A minibinder against NadR, one step at a time

The starting design is a 70-residue minibinder against the bacterial transcription repressor NadR. Its short strand pairs with a target strand, its first helix lies across a largely hydrophobic surface, and its second helix meets a target loop.

Target sequence: MNSKERRNAIVEVLQKNPDHPTPGKELSKMFNVSRQTIVQDMALIKTFNPNIASTSEGYLMIKDKSPLHQKEFKMHHAANRTEEELFTIVDHGGRVKNVSISHRVYGRITVELDIRSRQDAIDFMESFKGSKSKYLGEVTSGYHYHLVEADNDQRLQLIEQKLKEADLLAPLSPWEKEESEMI

Starting binder: HKNNGKFTFKKPANKKATMLALTFLELFLLHDKAVDEMEKEGASDEEIERADQMFMEIQKYFSAIHDALQ

In silico complex, binder last:
């Protein structure tokens, strides 16, 4: 096994063990090379794999699932404004991660989404197209919530401002406002 | 009966699964309206809890269908 093949195999080992650091000693034994060789390999691997970290317990591939730069918006608008809502979010760099409602028994009931573009929003809205139910619009015409992700907090603040200006946001309850300010 | 919860449908893989998940959200809202009417008509806490338990069985059915459509 040449050095390039060994480095590729090391990356595969780290990918298969996402929750546990792999010690350099274990890699040295697995590939029958010195610890210094593993250190040199990892220096090159990290150049091309910024999601791999050195820890006191070994080498770890970091999963990119951080909830950083996310905010939940409480929505209230007529059903015919759903396009405006979703376009406002995505046009300002937001990504709609879910839709949810409050339920007396279950607390929060959520459908995970991934709306990143106007086309994604159109596709989501067309999921209602064939329905004849008089109740289908209640999710989009009543109080509902969206978790929105963006590249930074300033982007989220811009999105919130645009949603407020369009009168698409619901007022928070006293408990929701107090909780939000404490975080 | 207290629910600690969140109940989450995973991201739907297709249009049919999306329709089912959104339809189920509508059924949760309809159930809340029905319970509100039961309360206004003087239903006991036990009657309301029984209605909520019956709805939880329906929810399990829809969740299983949603998972099968993925």
């Amino acid at each position: 096994m040449n050095s390039k093949e060994r480095r590729n195999a090391i990356v595969e080992v780290l990918q298969k063990n996402p929750d546990h650091p792999t010690p350099g000693k274990e890699l040295s034994k697995m590939f029958n090379v010195s610890r210094q060789t593993i250190v040199q390999d990892m220096a090159l691997i990290k150049t091309f794999n910024p999601n791999i970290a050195s820890t006191s317990e070994g080498y770890l591939m970091i999963k990119d699932k951080s909830p950083l730069h996310q905010k939940e918006f409480k929505m209230h608008h007529a059903a015919n404004r759903t396009e405006e809502e979703l376009f406002t979010i995505v046009d300002h760099g937001g990504r709609v991660k879910n839709v949810s409602i409050s339920h007396r028994v279950y607390g929060r009931i959520t459908v995970e989404l991934d709306i990143r573009s106007r086309q994604d929003a159109i596709d989501f809205m067309e999921s209602f197209k064939g329905s004849k139910s008089k109740y289908l619009g209640e999710v989009t015409s009543g109080y509902h919530y969206h978790l929105v992700e963006a590249d930074n907090d300033q982007r989220l603040q811009l999105i919130e401002q645009k949603l407020k200006e369009a009168d698409l946001l619901a007022p928070l309850s006293p408990w929701e406002k107090e909780e939000s300010e404490m975080i | 009966h207290k629910n600690n919860g969140k109940f989450t449908f995973k991201k739907p893989a297709n249009k049919k699964a999306t329709m089912l998940a959104l339809t189920f959200l509508e059924l949760f809202l309809l159930h809340d309206k029905a319970v509100d009417e039961m309360e206004k008509e003087g239903a006991s806490d036990e009657e309301i809890e029984r209605a909520d338990q019956m709805f939880m069985e329906i929810q399990k059915y829809f969740s299983a269908i949603h998972d099968a459509l993925q």

All structures and binding effects here are computational predictions, not experimental measurements.

Binder F7 and F9 form backbone hydrogen bonds along target R108, T110 and E112. Binder L22 and L25 rest on nonpolar side chains, while binder D52 forms a salt bridge with target R104. Residues numbered above 70 always belong to the target, and the others named here to the binder. Each step modifies the baseline, the best design so far, and is carried forward only if it ranks higher.

The first step, K15Y/M56L, ranks lower than the start. K15 had hydrogen-bonded to the backbone of target E126 and touched S127, while M56 lay against target Y106. Both long, flexible side chains give way to less adaptable shapes, but the variant cannot be placed reliably, leaving the cause open.

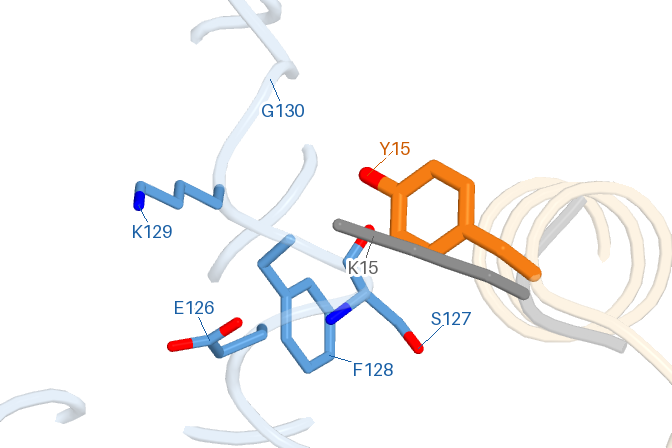
K15Y is overlaid on the earlier pose near target E126 and S127, with the old side chain gray, the new one orange and target residues blue. Throughout, dashed lines are the polar contacts of just the one model drawn; the text follows the consensus of the predictions, so the two can differ.

E26Q/L29D is predicted to diminish binding. In the baseline, E26 hydrogen-bonds to the backbone of target G137, E138 and V139, and L29 contacts I101 and V139. No dependable pose emerges. Neutralizing a carboxylate that suits backbone NH groups could hurt, as could placing a charge beside hydrophobic residues.

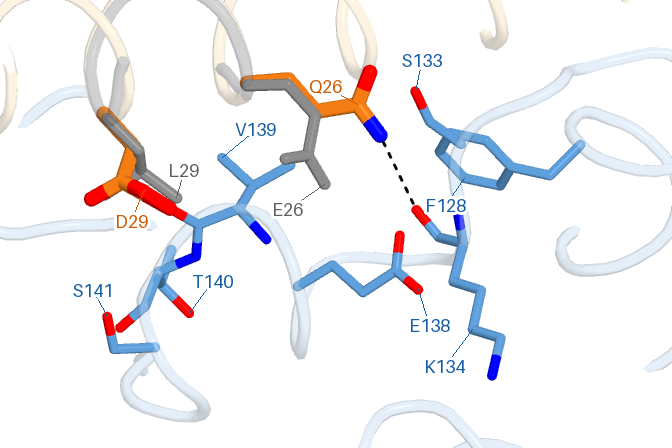
E26Q/L29D is shown with target K134, E138 and V139.

With F9V/K11R, the design ranks lower. F9 had covered target V111, and K11, in the following loop, lay along E112, L113 and D114. Valine offers less packing surface and arginine a broader charged tip, though the new arrangement is too uncertain to implicate either.

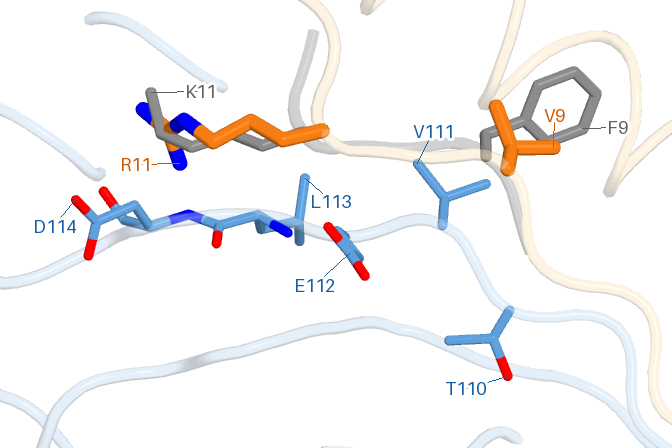
F9V/K11R appears beside target T110 through D114.

Next, L25I/D32E is predicted to diminish binding. On the first helix, L25 sat among target I101, I109, V111 and V139, and D32 touched H103. The variant's contacts are unresolved. Isoleucine branches close to the backbone and may suit a helix less well, while the longer glutamate could also contribute.

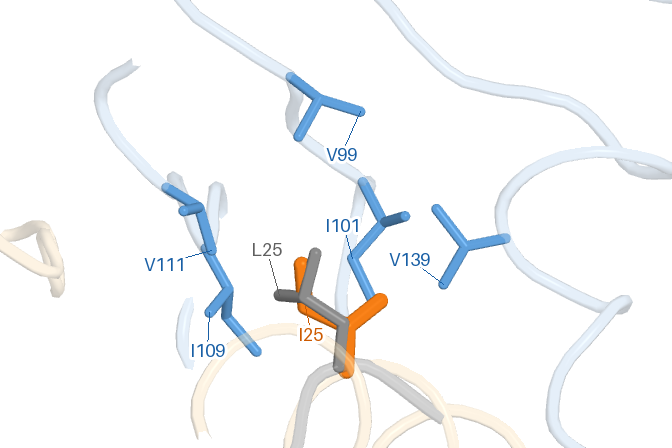
L25I is overlaid on the earlier pose among target I101, I109, V111 and V139.

F9I/K11Y ranks below the baseline. The original residues met target V111 and the stretch from E112 to D114. Losing lysine's positive charge beside two acidic residues is a plausible cost, but without a trustworthy pose this remains a guess.

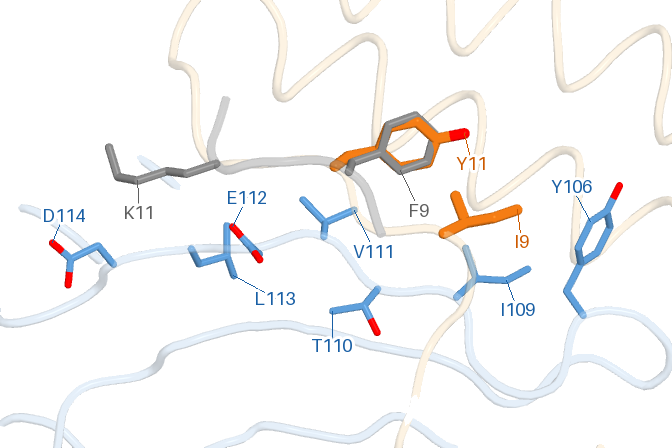
F9I/K11Y is overlaid on the earlier pose beside target V111, E112 and D114.

K6T/V35Q also ranks lower. K6 only grazed target Y106 and R108, whereas V35, on the first helix, leaned on R104. The variant has no well-defined placement, and the old contacts do not explain the decline.

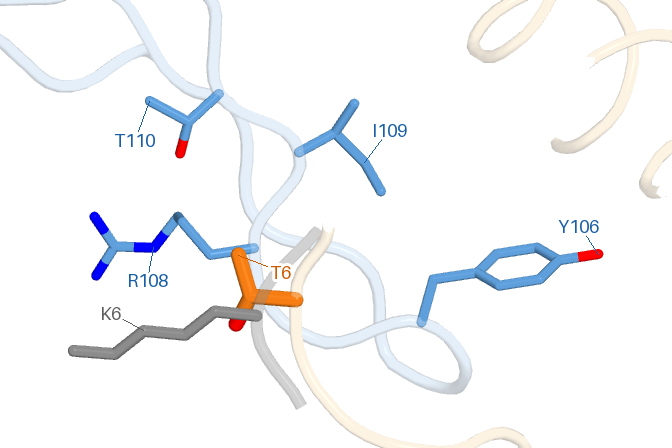
K6T is shown near target Y106 and R108.

K6D/T18L is predicted to boost binding and becomes the baseline. D6 hydrogen-bonds to the backbone of target R108, and L18 reaches F124 while keeping threonine's contact with S127. Elsewhere, K11 gains a salt bridge with target D114, though F28 loses its backbone hydrogen bond to H103. Better hydrophobic coverage and removal of a positive charge near arginine could both help, but their shares cannot be separated.

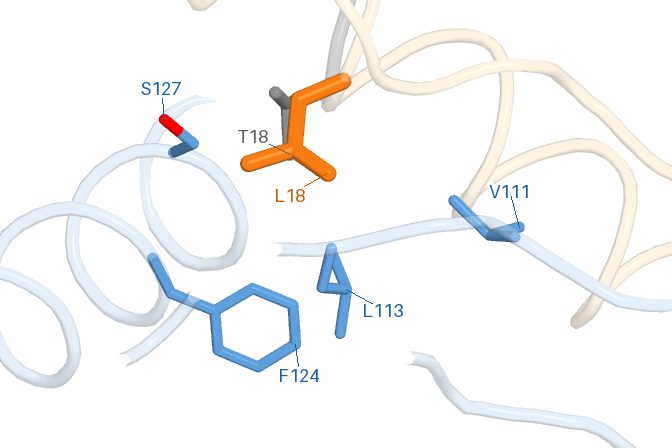
T18L is shown with target V111, L113, F124 and S127.

L18P/E26Q ranks far lower. In this baseline, L18 contacts target F124 and S127, and E26 rests against L136. The variant cannot be positioned with confidence. Proline lacks the backbone NH that a helix uses and may distort this one, although E26Q could add to the loss.

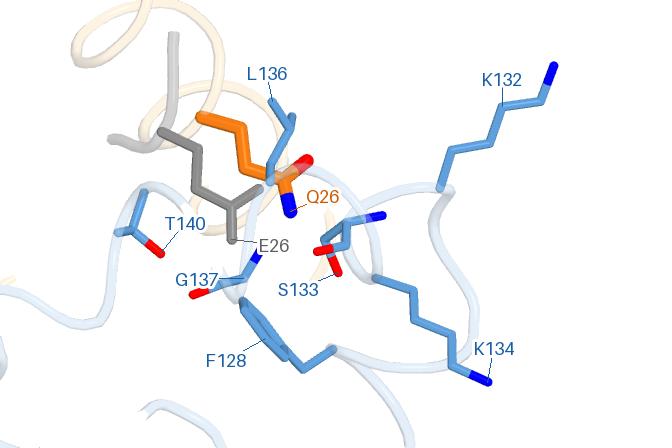
E26Q is overlaid on the earlier pose near target K134, L136 and G137.

L30E/D32N ranks higher, so both substitutions are carried forward. N32 stays against target H103 but loses aspartate's hydrogen bond to it. Position 30, previously without a stable contact, now puts a negative charge near target E138. Neither change obviously explains the gain, which may be indirect: K15 regains target S127, and V35 picks up Y106.

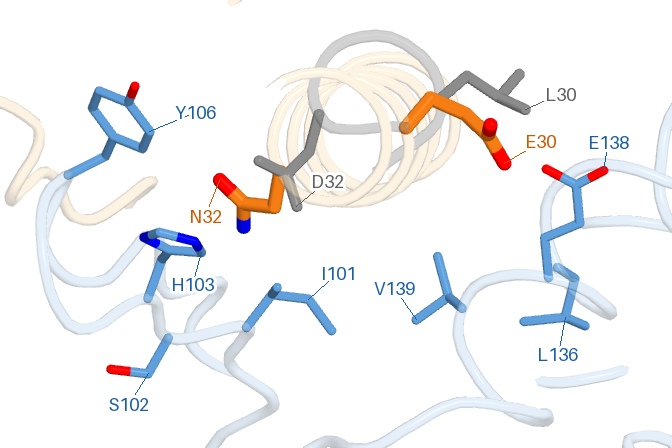
L30E/D32N appears with target H103, Y106 and E138.

F7I/Q59A is predicted to diminish binding. I7 preserves the strand's hydrogen bonds to target R108 and T110 and adds contact with I109, while A59 gives up only a faint touch on I109. These contacts offer no clear reason for the result.

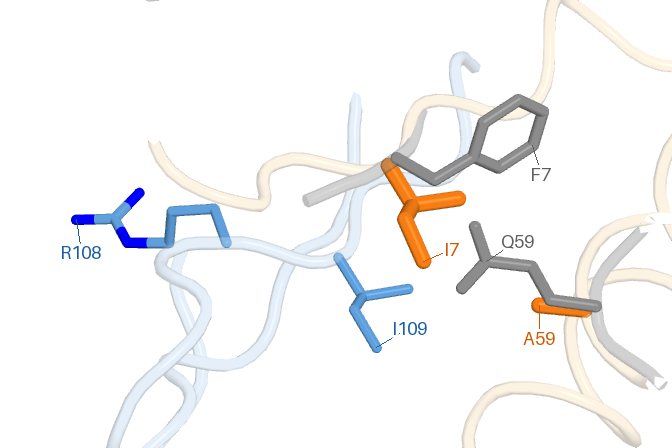
F7I/Q59A is shown beside target R108 and I109, with the old binder overlaid on the new pose.

L25I/E26Q falls far below the baseline. I25 keeps leucine's hydrophobic partners. Q26, however, retains only target E138, losing glutamate's packing with Y135 and V139 and its hydrogen bond to the L136 backbone. This suggests that holding the loop matters more than relieving repulsion from E138, though isoleucine may carry its own cost.

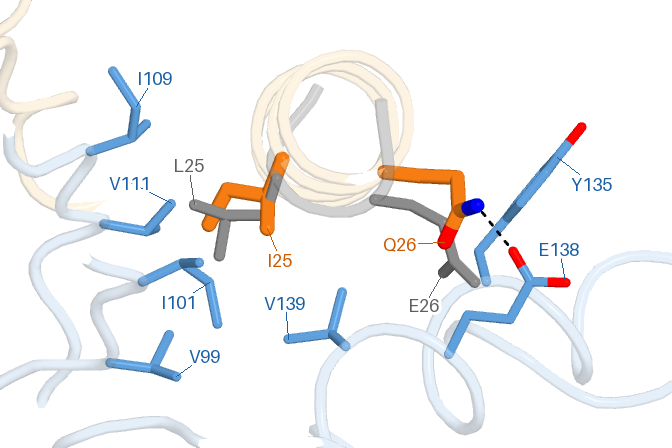
L25I/E26Q is shown among target I101, I109, Y135, E138 and V139.

F9R/D36Q is predicted to diminish binding sharply. F9 had paired with the target strand while covering I109 and V111, and D36 had hydrogen-bonded to H103. No reliable complex results. A charged arginine probably suits that nonpolar patch poorly, but the change at 36 may matter too.

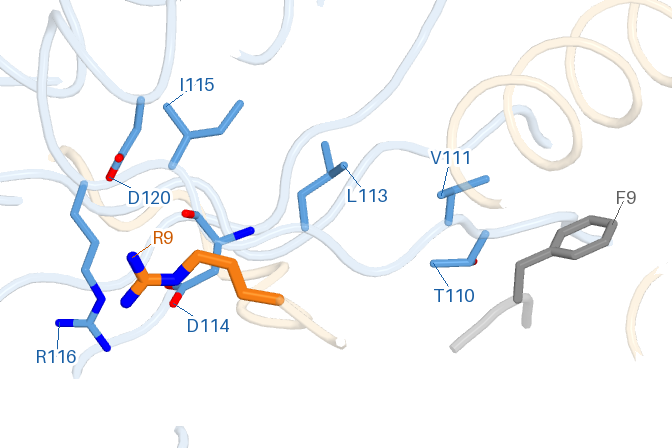
F9R is overlaid on the earlier pose near target T110, V111 and L113.

D6Y/E26Q ranks lower. Y6 lies against target R108 in place of aspartate's hydrogen bond to its backbone. Q26 keeps target Y135 and E138 but loses V139 and the bond to L136. Either missing hydrogen bond could contribute, and new contacts from M19 to target K132 and Y135 apparently do not compensate.

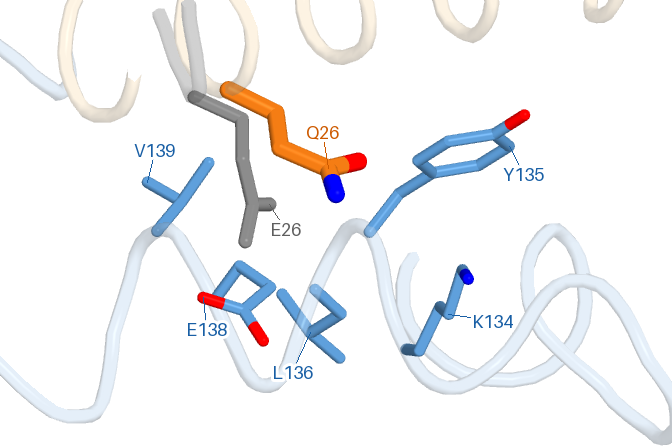
E26Q appears beside target Y135, L136, E138 and V139.

H1Q/L29Q leaves predicted binding about the same, and the baseline stands. Neither residue at position 1 engages the target consistently. Q29 trades leucine's contact with target E138 for packing against I101 and a hydrogen bond to the Y143 backbone. Position 29 seems to accept a neutral polar side chain that finds a partner.

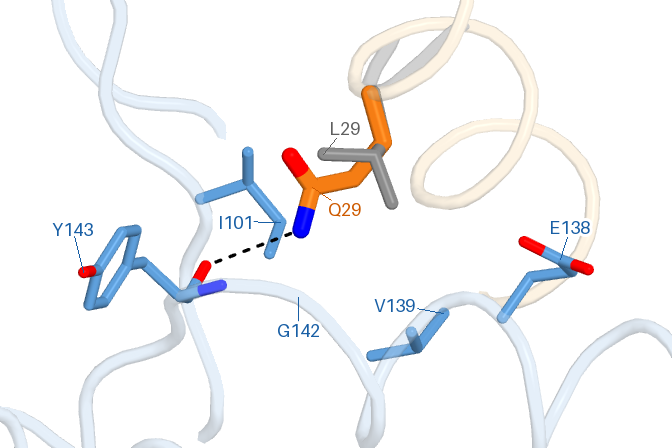
L29Q is shown with target I101, E138 and Y143.

F28A is predicted to boost binding greatly and becomes the baseline. Phenylalanine had contacted target I101, Y106 and I109. Alanine instead sits against H103 and hydrogen-bonds to it through the binder backbone. Meanwhile, F7 takes up target Y106 and I109, and H31 reaches R104, though a few other contacts lapse. This lone substitution earns the credit, probably because removing the bulky ring lets helix and strand settle better around the target loop.

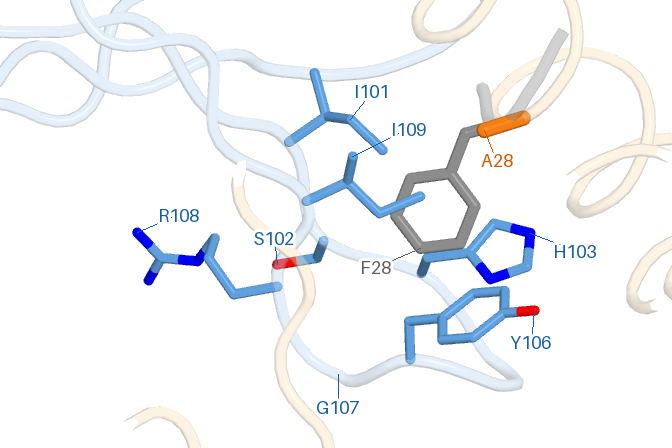
F28A is shown among target I101, H103, Y106 and I109.

F9I ranks about level with the baseline and is not kept. Isoleucine preserves the backbone hydrogen bonds to target T110 and E112 and the contact with V111, so an aromatic ring seems unnecessary here. That points toward K11Y in the earlier F9I/K11Y decline, although the baseline has since changed.

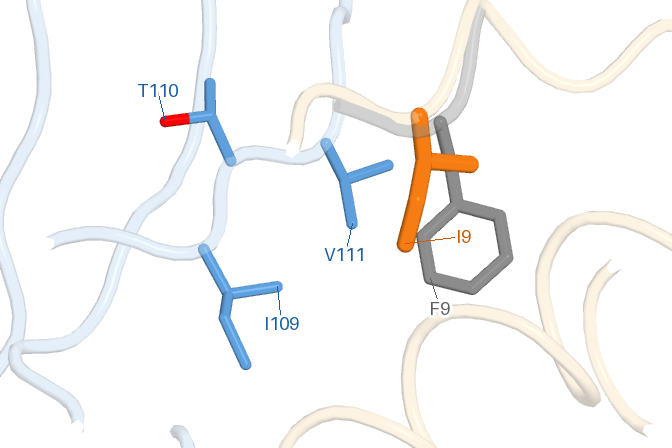
F9I is shown beside target I109, T110 and V111, with the old binder overlaid on the new pose.

The best design overall carries K6D/T18L/F28A/L30E/D32N. It ranks far higher than the start, and its interface is predicted with confidence.

Final binder: HKNNGDFTFKKPANKKALMLALTFLELALEHNKAVDEMEKEGASDEEIERADQMFMEIQKYFSAIHDALQ

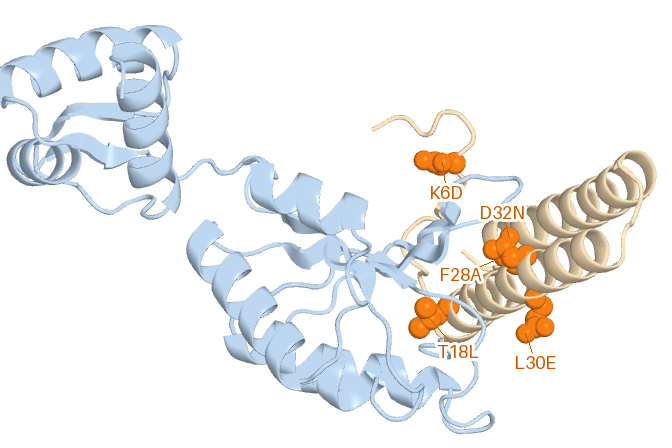
The whole final complex has the target in pale blue, the binder in pale orange and the side chains that differ from the start as orange spheres.

The predictions favor a binder whose strand pairs with target R108 through E112, with phenylalanine at 7 and a sizable hydrophobic residue, phenylalanine or isoleucine, at 9. On the first helix, leucines at 18, 22 and 25 cover target F124, F128, I109 and V111, while glutamate at 26 meets the loop around Y135 and E138. The clearest preference is for small alanine at 28, beside target H103. Binder N32, D52, F55 and M56 complete the hold on H103 through Y106 with hydrogen bonds, a salt bridge and nonpolar packing. D6, L18, E30 and N32 have support only in pairs.

The predictions argue against a bulky ring at 28 and, less directly, against proline at 18, arginine at 9, isoleucine at 25 and replacing K11. Every variant with glutamine at 26 ranks lower, always alongside another substitution, so glutamate remains the favored choice there.